Student: The target is the pilus assembly protein PilZ from Gammaproteobacteria: MVDNDRRVHSRTALSAKVKVVHEQFGEFVFSTRDISDGGVFIVLNDEPFAPQLGDKVTVQVQGLPVPAPTLDMVVVRQTNDGFGLQFDQNDE

The starting nanobody, numbered sequentially, is: QVQLVESGGGLVQAGGSLRLSCAASGFTISGYTMAWYRQAPGKEREWVAAISKKGDATKYADSVKGRFTISRDNAKNTVYLQMNSLKPEDTAVYYCYVSIEEKYWGQGTQVTVSA

Predicted complex (target, then binder):
Amino acid sequence: MVDNDRRVHSRTALSAKVKVVHEQFGEFVFSTRDISDGGVFIVLNDEPFAPQLGDKVTVQVQGLPVPAPTLDMVVVRQTNDGFGLQFDQNDE
Amino acid sequence: QVQLVESGGGLVQAGGSLRLSCAASGFTISGYTMAWYRQAPGKEREWVAAISKKGDATKYADSVKGRFTISRDNAKNTVYLQMNSLKPEDTAVYYCYVSIEEKYWGQGTQVTVSA
């Protein structure tokens, strides 16, 4: 199967901490499972976070020597294990 | 097939209480985060409360904190919303929600709080 050739060249299985802020649910710190140029999958263990597909969040990588930028992202995939986020493309 | 069926709505005076139930079928709720949303006339659907998979953690919208309690009974495959100290501003159709691979909403139950 070769359907994964849409991947960007730098794909990393990364367990980093990210701060996710949702307008209604507030702020959570999650671990990530995958980070790529197109998005990130956040891991949901037992947090009470149930956003809708299409909800906007902000995401900031934690634990860096200087503060990471805050990224605008959109919930595009939900599973029992967590959420897939992609960059919000409407920031023209 | 996944179904969520809400019940327990009705007309109540301000300051009163109602308990909503959400009976699930077609899946077992024990593995999933569950939530309540509501939609008032002329407004967008808004999140109200969420309960974690194990039931150990809950979170509430600011407008309902201290008045509403979400709970779950996995043996009955049911989620509850206890609503106390109701205000006219709580008037809405209340929906049960689960995210699996797709969005699943119940049909809604009407809650009307009179002044």

Tutor: All structures and outcomes here are computed predictions, not measurements.

Student: Binder Ala50 rests against target Pro48, and binder Lys54 contacts target Asp46, with a backbone hydrogen bond. Is A50M/K54H predicted to weaken binding?

Tutor: Yes, it is. No reliable pose emerges. Methionine may crowd target Pro48, but the two mutations cannot be judged separately.

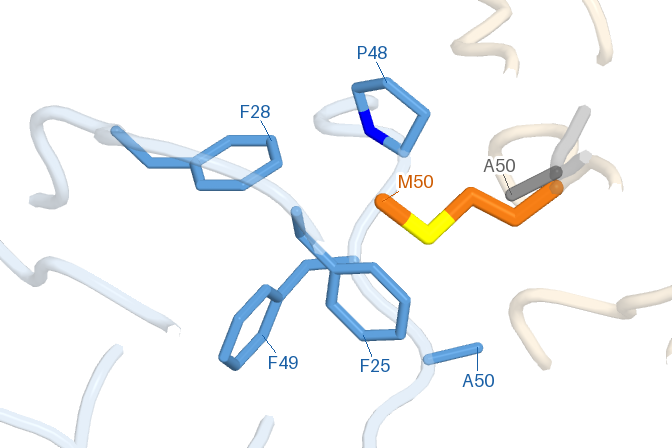
A50M near target Pro48 and Phe49, with the old side chain gray, the new one orange and target residues blue. Only one of the repeated predictions is pictured each time, with dashes for its possible hydrogen bonds; the text follows the consensus of the predictions, so the two can differ.

Student: Binder Gly31 hydrogen-bonds through its backbone to target Asn80, and binder Ser99 bonds to target Gln78. Does G31P/S99K show enhanced predicted affinity over the starting template?

Tutor: No, greatly diminished. The complex is too uncertain to interpret, though lysine may fit poorly where a small serine sits.

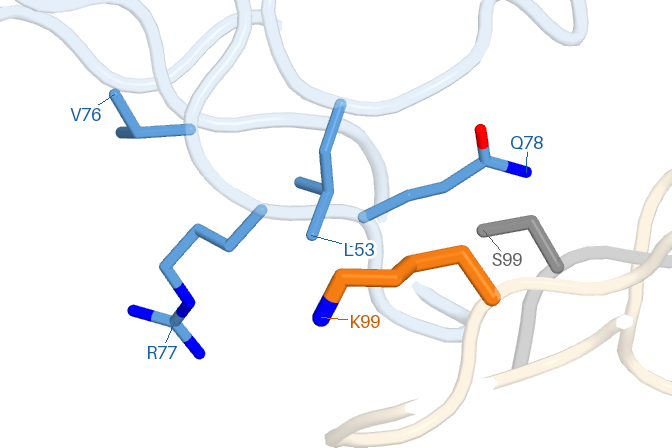
S99K near target Arg77 and Gln78.

Student: Binder Tyr97 touches target Ala50 and hydrogen-bonds to the target's Gln78 and Pro51 backbone. Does Y97K make a better predicted binder?

Tutor: Yes, it does, and this becomes the template. Lys97 keeps the Ala50 contact but loses both bonds, while binder Lys53 gains packing against target Asn45. These contacts don't readily explain the improvement.

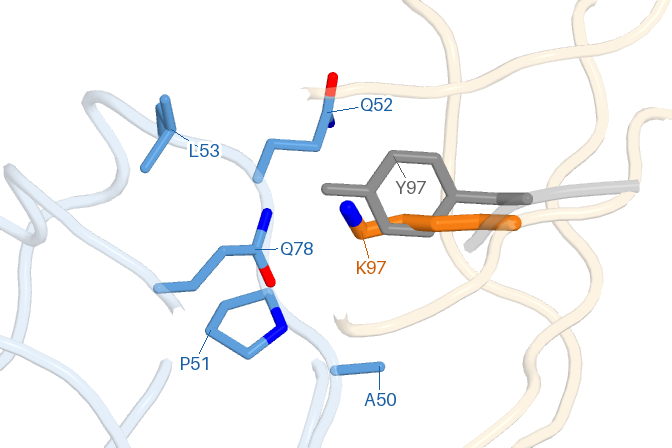
Y97K beside target Ala50, Pro51 and Gln78.

Student: Binder Thr33 lies against target Pro48, and binder Glu101 grazes target Gln78. Does T33N/E101T weaken modelled binding?

Tutor: Yes, it does. Asn33 bonds to the target backbone at Glu47 and Phe49, and Thr101 makes little contact. Hydrogen bonds to target Asn80 and Leu44 disappear elsewhere, perhaps outweighing the new ones.

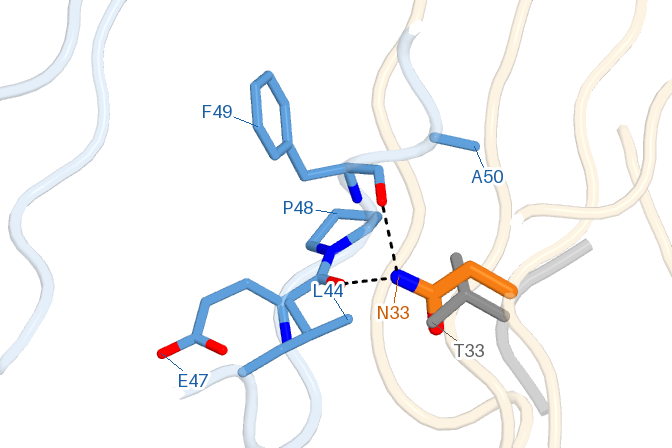
T33N beside target Glu47, Pro48 and Phe49.

Student: Binder Lys53 bonds to the target backbone at Leu44, Asn45 and Asn80, while binder Ser99 now only brushes target residues 78–80. Does K53R/S99F enhance predicted affinity over the template?

Tutor: No, it diminishes it, leaving no dependable pose. Either bulkier side chain might be hard to accommodate.

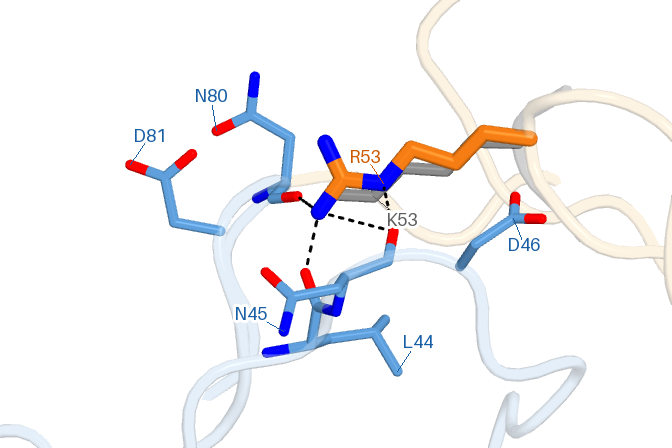
K53R near target Leu44, Asn45 and Asn80.

Student: Binder Lys59 lies against target Phe25, Phe28 and Pro48, and bonds to the Phe25 backbone. Does K59V make a better predicted binder?

Tutor: No, a worse one. Its placement is uncertain, but valine probably lacks the reach to cover this hydrophobic patch, and its side chain cannot hydrogen-bond.

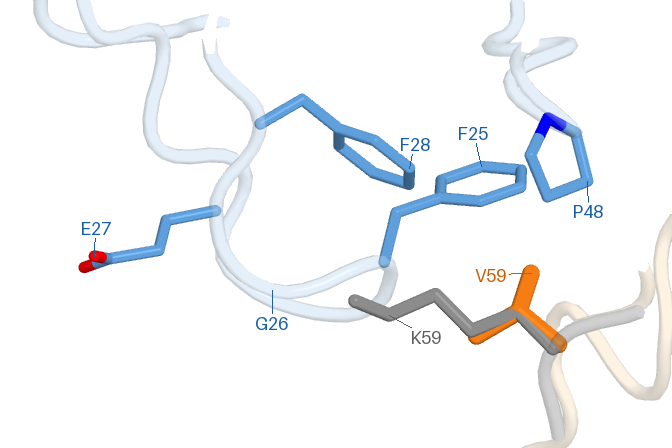
K59V near target Phe25, Phe28 and Pro48.

Student: Binder Tyr32 touches target Asn80, and binder Asp56 sits near target Asp46. Does Y32S/D56S weaken computed binding?

Tutor: No, it strengthens it, and both mutations carry forward. Ser32 hydrogen-bonds to Asn80, and Ser56 to Asp46. Replacing repulsion between two acids with a hydrogen bond plausibly helps, though neither mutation is tested alone.

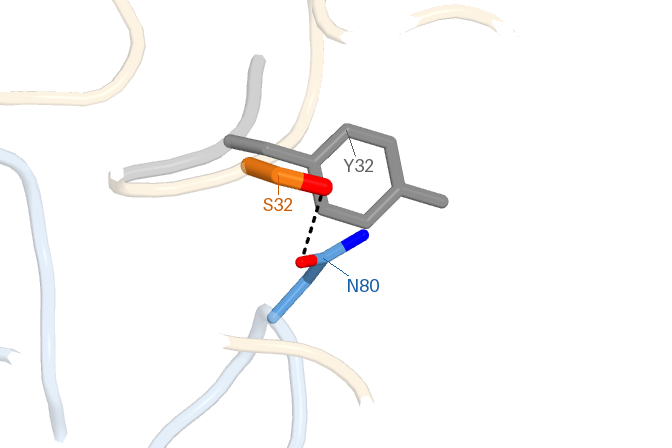
Y32S beside target Asn80.

Student: Binder Ser56 has that new bond, and binder Lys59 now contacts target Phe28 and Pro48. Does the S56R/K59L variant show enhanced predicted affinity?

Tutor: No, diminished. Leu59 covers the hydrophobic patch, but Arg56 hardly reaches target Asp46, and binder Trp47 loses its backbone bond to target Gln24. An opposite charge nearby apparently doesn't make up for the lost bonds.

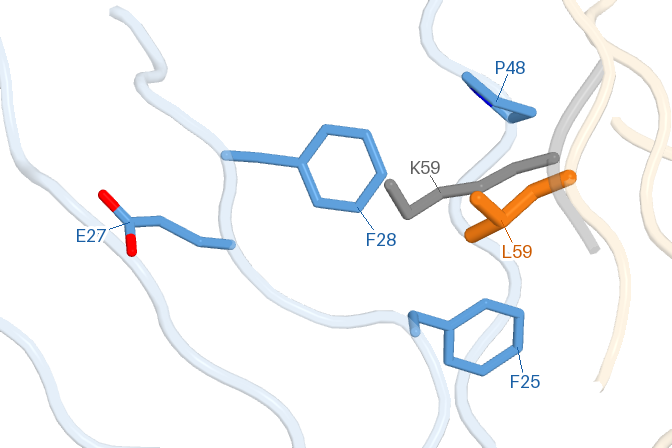
K59L beside target Phe25, Phe28 and Pro48.

Student: Binder Gly31 still bonds to target Asn80, and binder Ser99 skims target Ala50 and residues 78–80. Does G31P/S99N make a better predicted binder?

Tutor: Yes, it does, giving a new template. Pro31 rests against Asn80, while Asn99 contacts target Ala50 and hydrogen-bonds to target Gln78. Since proline is tolerated here, lysine looks the likelier problem in G31P/S99K.

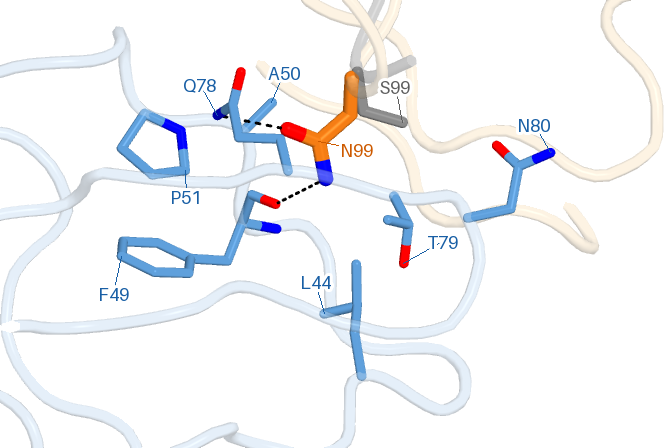
S99N among target Ala50, Gln78 and Asn80.

Student: Binder Pro31 touches target Asn80, and binder Ala57 touches target Pro48. Does P31T/A57Q weaken modelled binding?

Tutor: No, it strengthens it, so the template takes both. Thr31 scarcely meets Asn80, while Gln57 keeps the Pro48 contact and bonds to the target's Asp46 backbone. Binder Asn99 and Ile100 gain backbone bonds to target Asn80 and Gln78, respectively. Glutamine's reach, proline's removal or both could contribute.

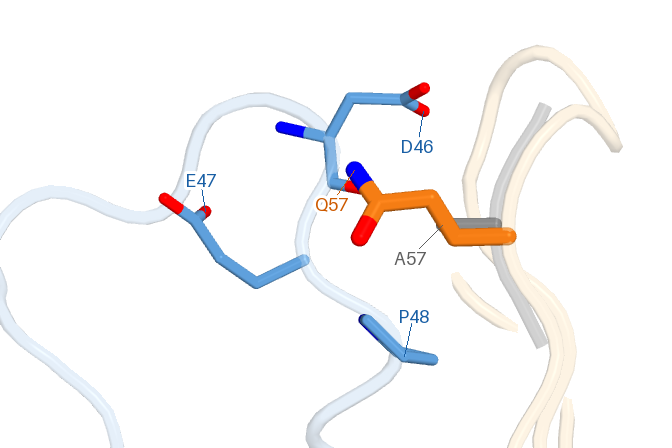
A57Q beside target Asp46 and Pro48.

Student: Binder Val98 grazes target Gln78. Binder Asn99 now nestles against target Ala50 and Phe83, bonding to the target backbone at Phe49 and Asn80. Does V98L/N99E enhance predicted affinity?

Tutor: No, it falls sharply, with no trustworthy pose. A charge may be costly in that partly hydrophobic site, although Leu98 could also matter.

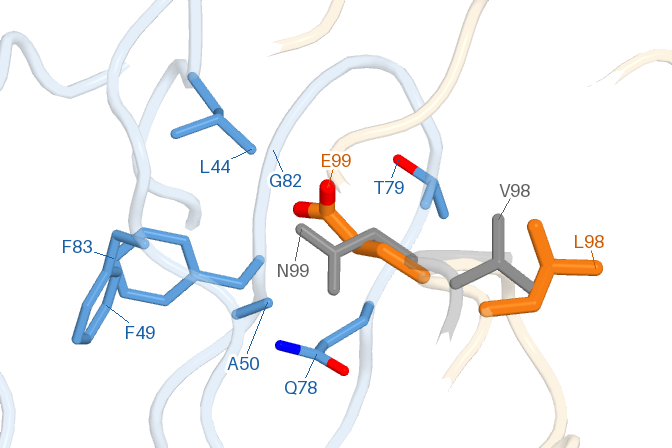
V98L/N99E near target Phe49, Ala50, Gln78 and Phe83.

Student: Binder Thr31 only brushes target Asn80. Does T31H make a better predicted binder?

Tutor: No, it's about the same, and the template keeps threonine. His31 is equally peripheral, which may explain the tolerance.

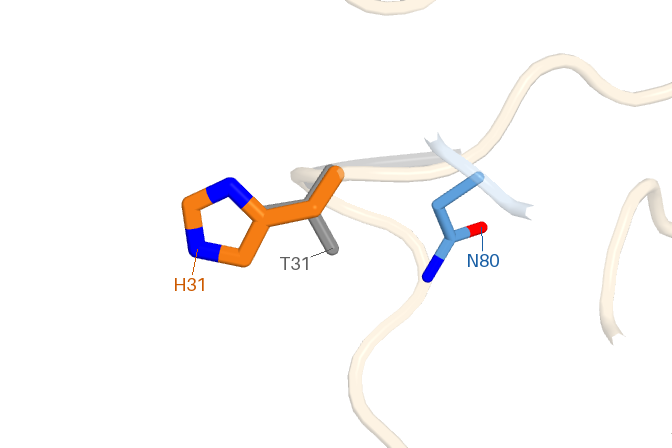
T31H near target Asn80.

Student: Binder Thr58 skims target Pro48. Binder Glu101 now has a salt bridge to target Arg77, a backbone bond to target Gln78 and contact with target Thr79. Does T58R/E101L weaken computed binding?

Tutor: Yes, it does. Arg58 stays marginal, Leu101 finds no lasting contact, and binder Lys97 loses the bonds it has picked up to target Pro51 and Gln78. Losing the salt bridge is a plausible cause.

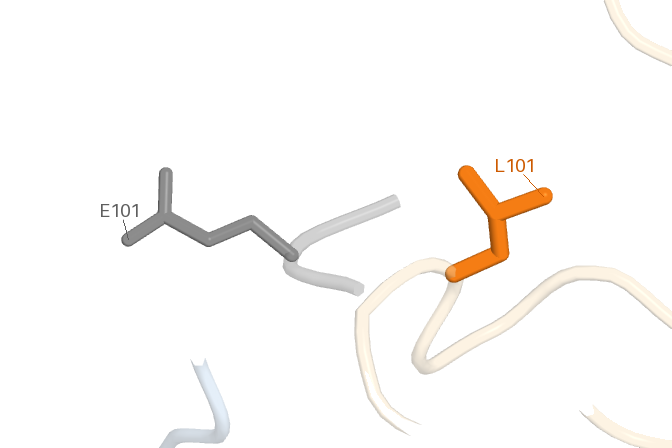
E101L, with the old binder overlaid on the new pose and no target residue close enough to draw.

Student: With binder Asn99 against target Ala50 and Phe83, and binder Glu101 paired with target Arg77, does N99D/E101S enhance predicted affinity?

Tutor: No, it is greatly diminished. Asp99 merely lies against target Asn80, Ser101 disengages, and binder Ser32 and Ile100 lose their hydrogen bonds. Aspartate resembles asparagine in shape, but its side chain cannot donate a hydrogen bond to the target's Phe49 backbone, which may matter.

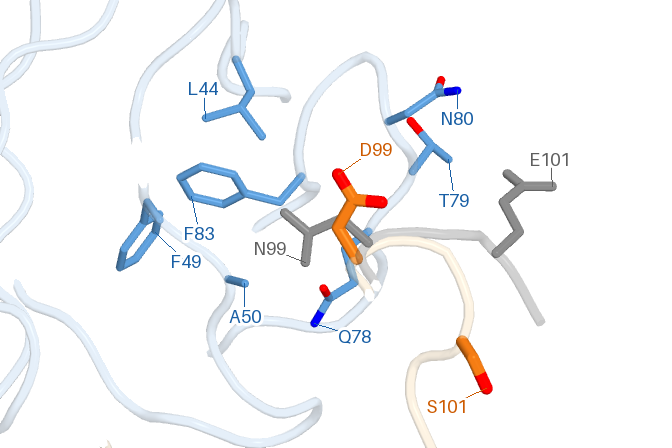
N99D/E101S with target Phe49, Asn80 and Phe83.

Student: Binder Ser32 bonds to target Asn80, and binder Asn99 to the target's Phe49 and Asn80 backbone. Does S32I/N99D make a better predicted binder?

Tutor: No, a far worse one. Both new residues hardly touch the target, and binder Glu101 loses its salt bridge without being mutated. Two large losses sharing Asp99 suggest it disturbs this loop, though neither isolates it.

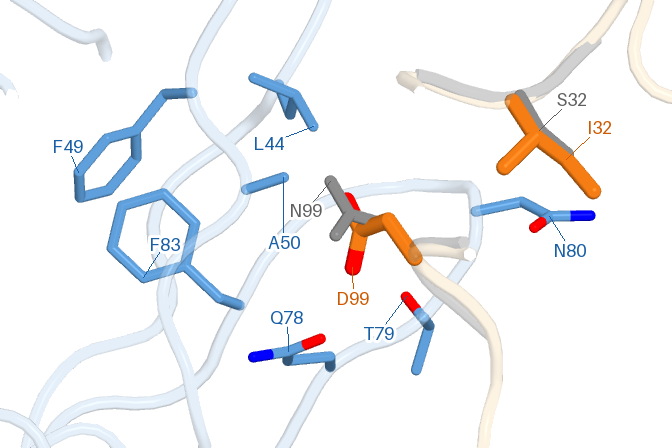
S32I/N99D with target Phe49, Gln78 and Asn80.

Student: Binder Lys97 touches target Ala50 and bonds to target Pro51 and Gln78, near binder Asn99 on target Phe83. Does K97Y/N99K weaken modelled binding?

Tutor: Yes, severely, and no credible pose remains. Tyrosine has already fared worse than lysine at binder position 97, and Lys99 appears in another large loss, so both may contribute.

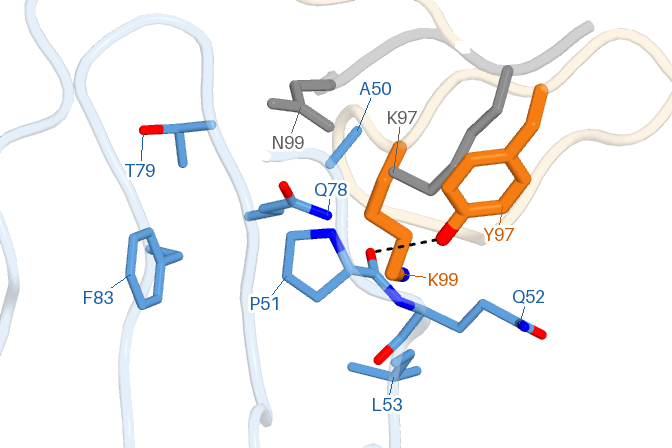
K97Y/N99K near target Ala50, Pro51, Gln78 and Phe83.

Student: Which design comes out best?

Tutor: The template carrying G31T/Y32S/D56S/A57Q/Y97K/S99N, predicted to bind far better than the start, with a confidently modelled interface: QVQLVESGGGLVQAGGSLRLSCAASGFTISTSTMAWYRQAPGKEREWVAAISKKGSQTKYADSVKGRFTISRDNAKNTVYLQMNSLKPEDTAVYYCKVNIEEKYWGQGTQVTVSA

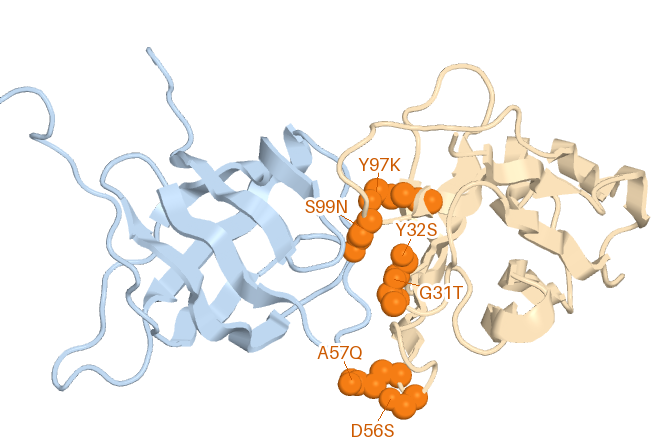
The final complex, with the target pale blue, the binder pale orange and side chains differing from the start as orange spheres.

Student: What does this target want from a binder?

Tutor: The predictions favor neutral hydrogen-bonding side chains around target Asp46, namely binder Ser52, Ser56 and Gln57, with binder Lys53 reaching the nearby backbone and binder Ser32 meeting target Asn80. The target's Phe25, Phe28 and Pro48 patch suits the binder's aromatic Trp47, long Lys59 and small Thr33 and Ala50. Binder Tyr37 and Trp105 add aromatic packing against target Gln52.

In the binder's CDR3, they favor lysine at 97, a compact neutral amide at 99 to bond with the target backbone, and glutamate at 101 for target Arg77. Binder position 31 is more forgiving.

They disfavor charged or bulky residues at binder position 99, an acid at 56, shortening Lys59 and removing Glu101. Most of these preferences are inferred from paired mutations, so those isolated by Y97K and K59V are the firmest.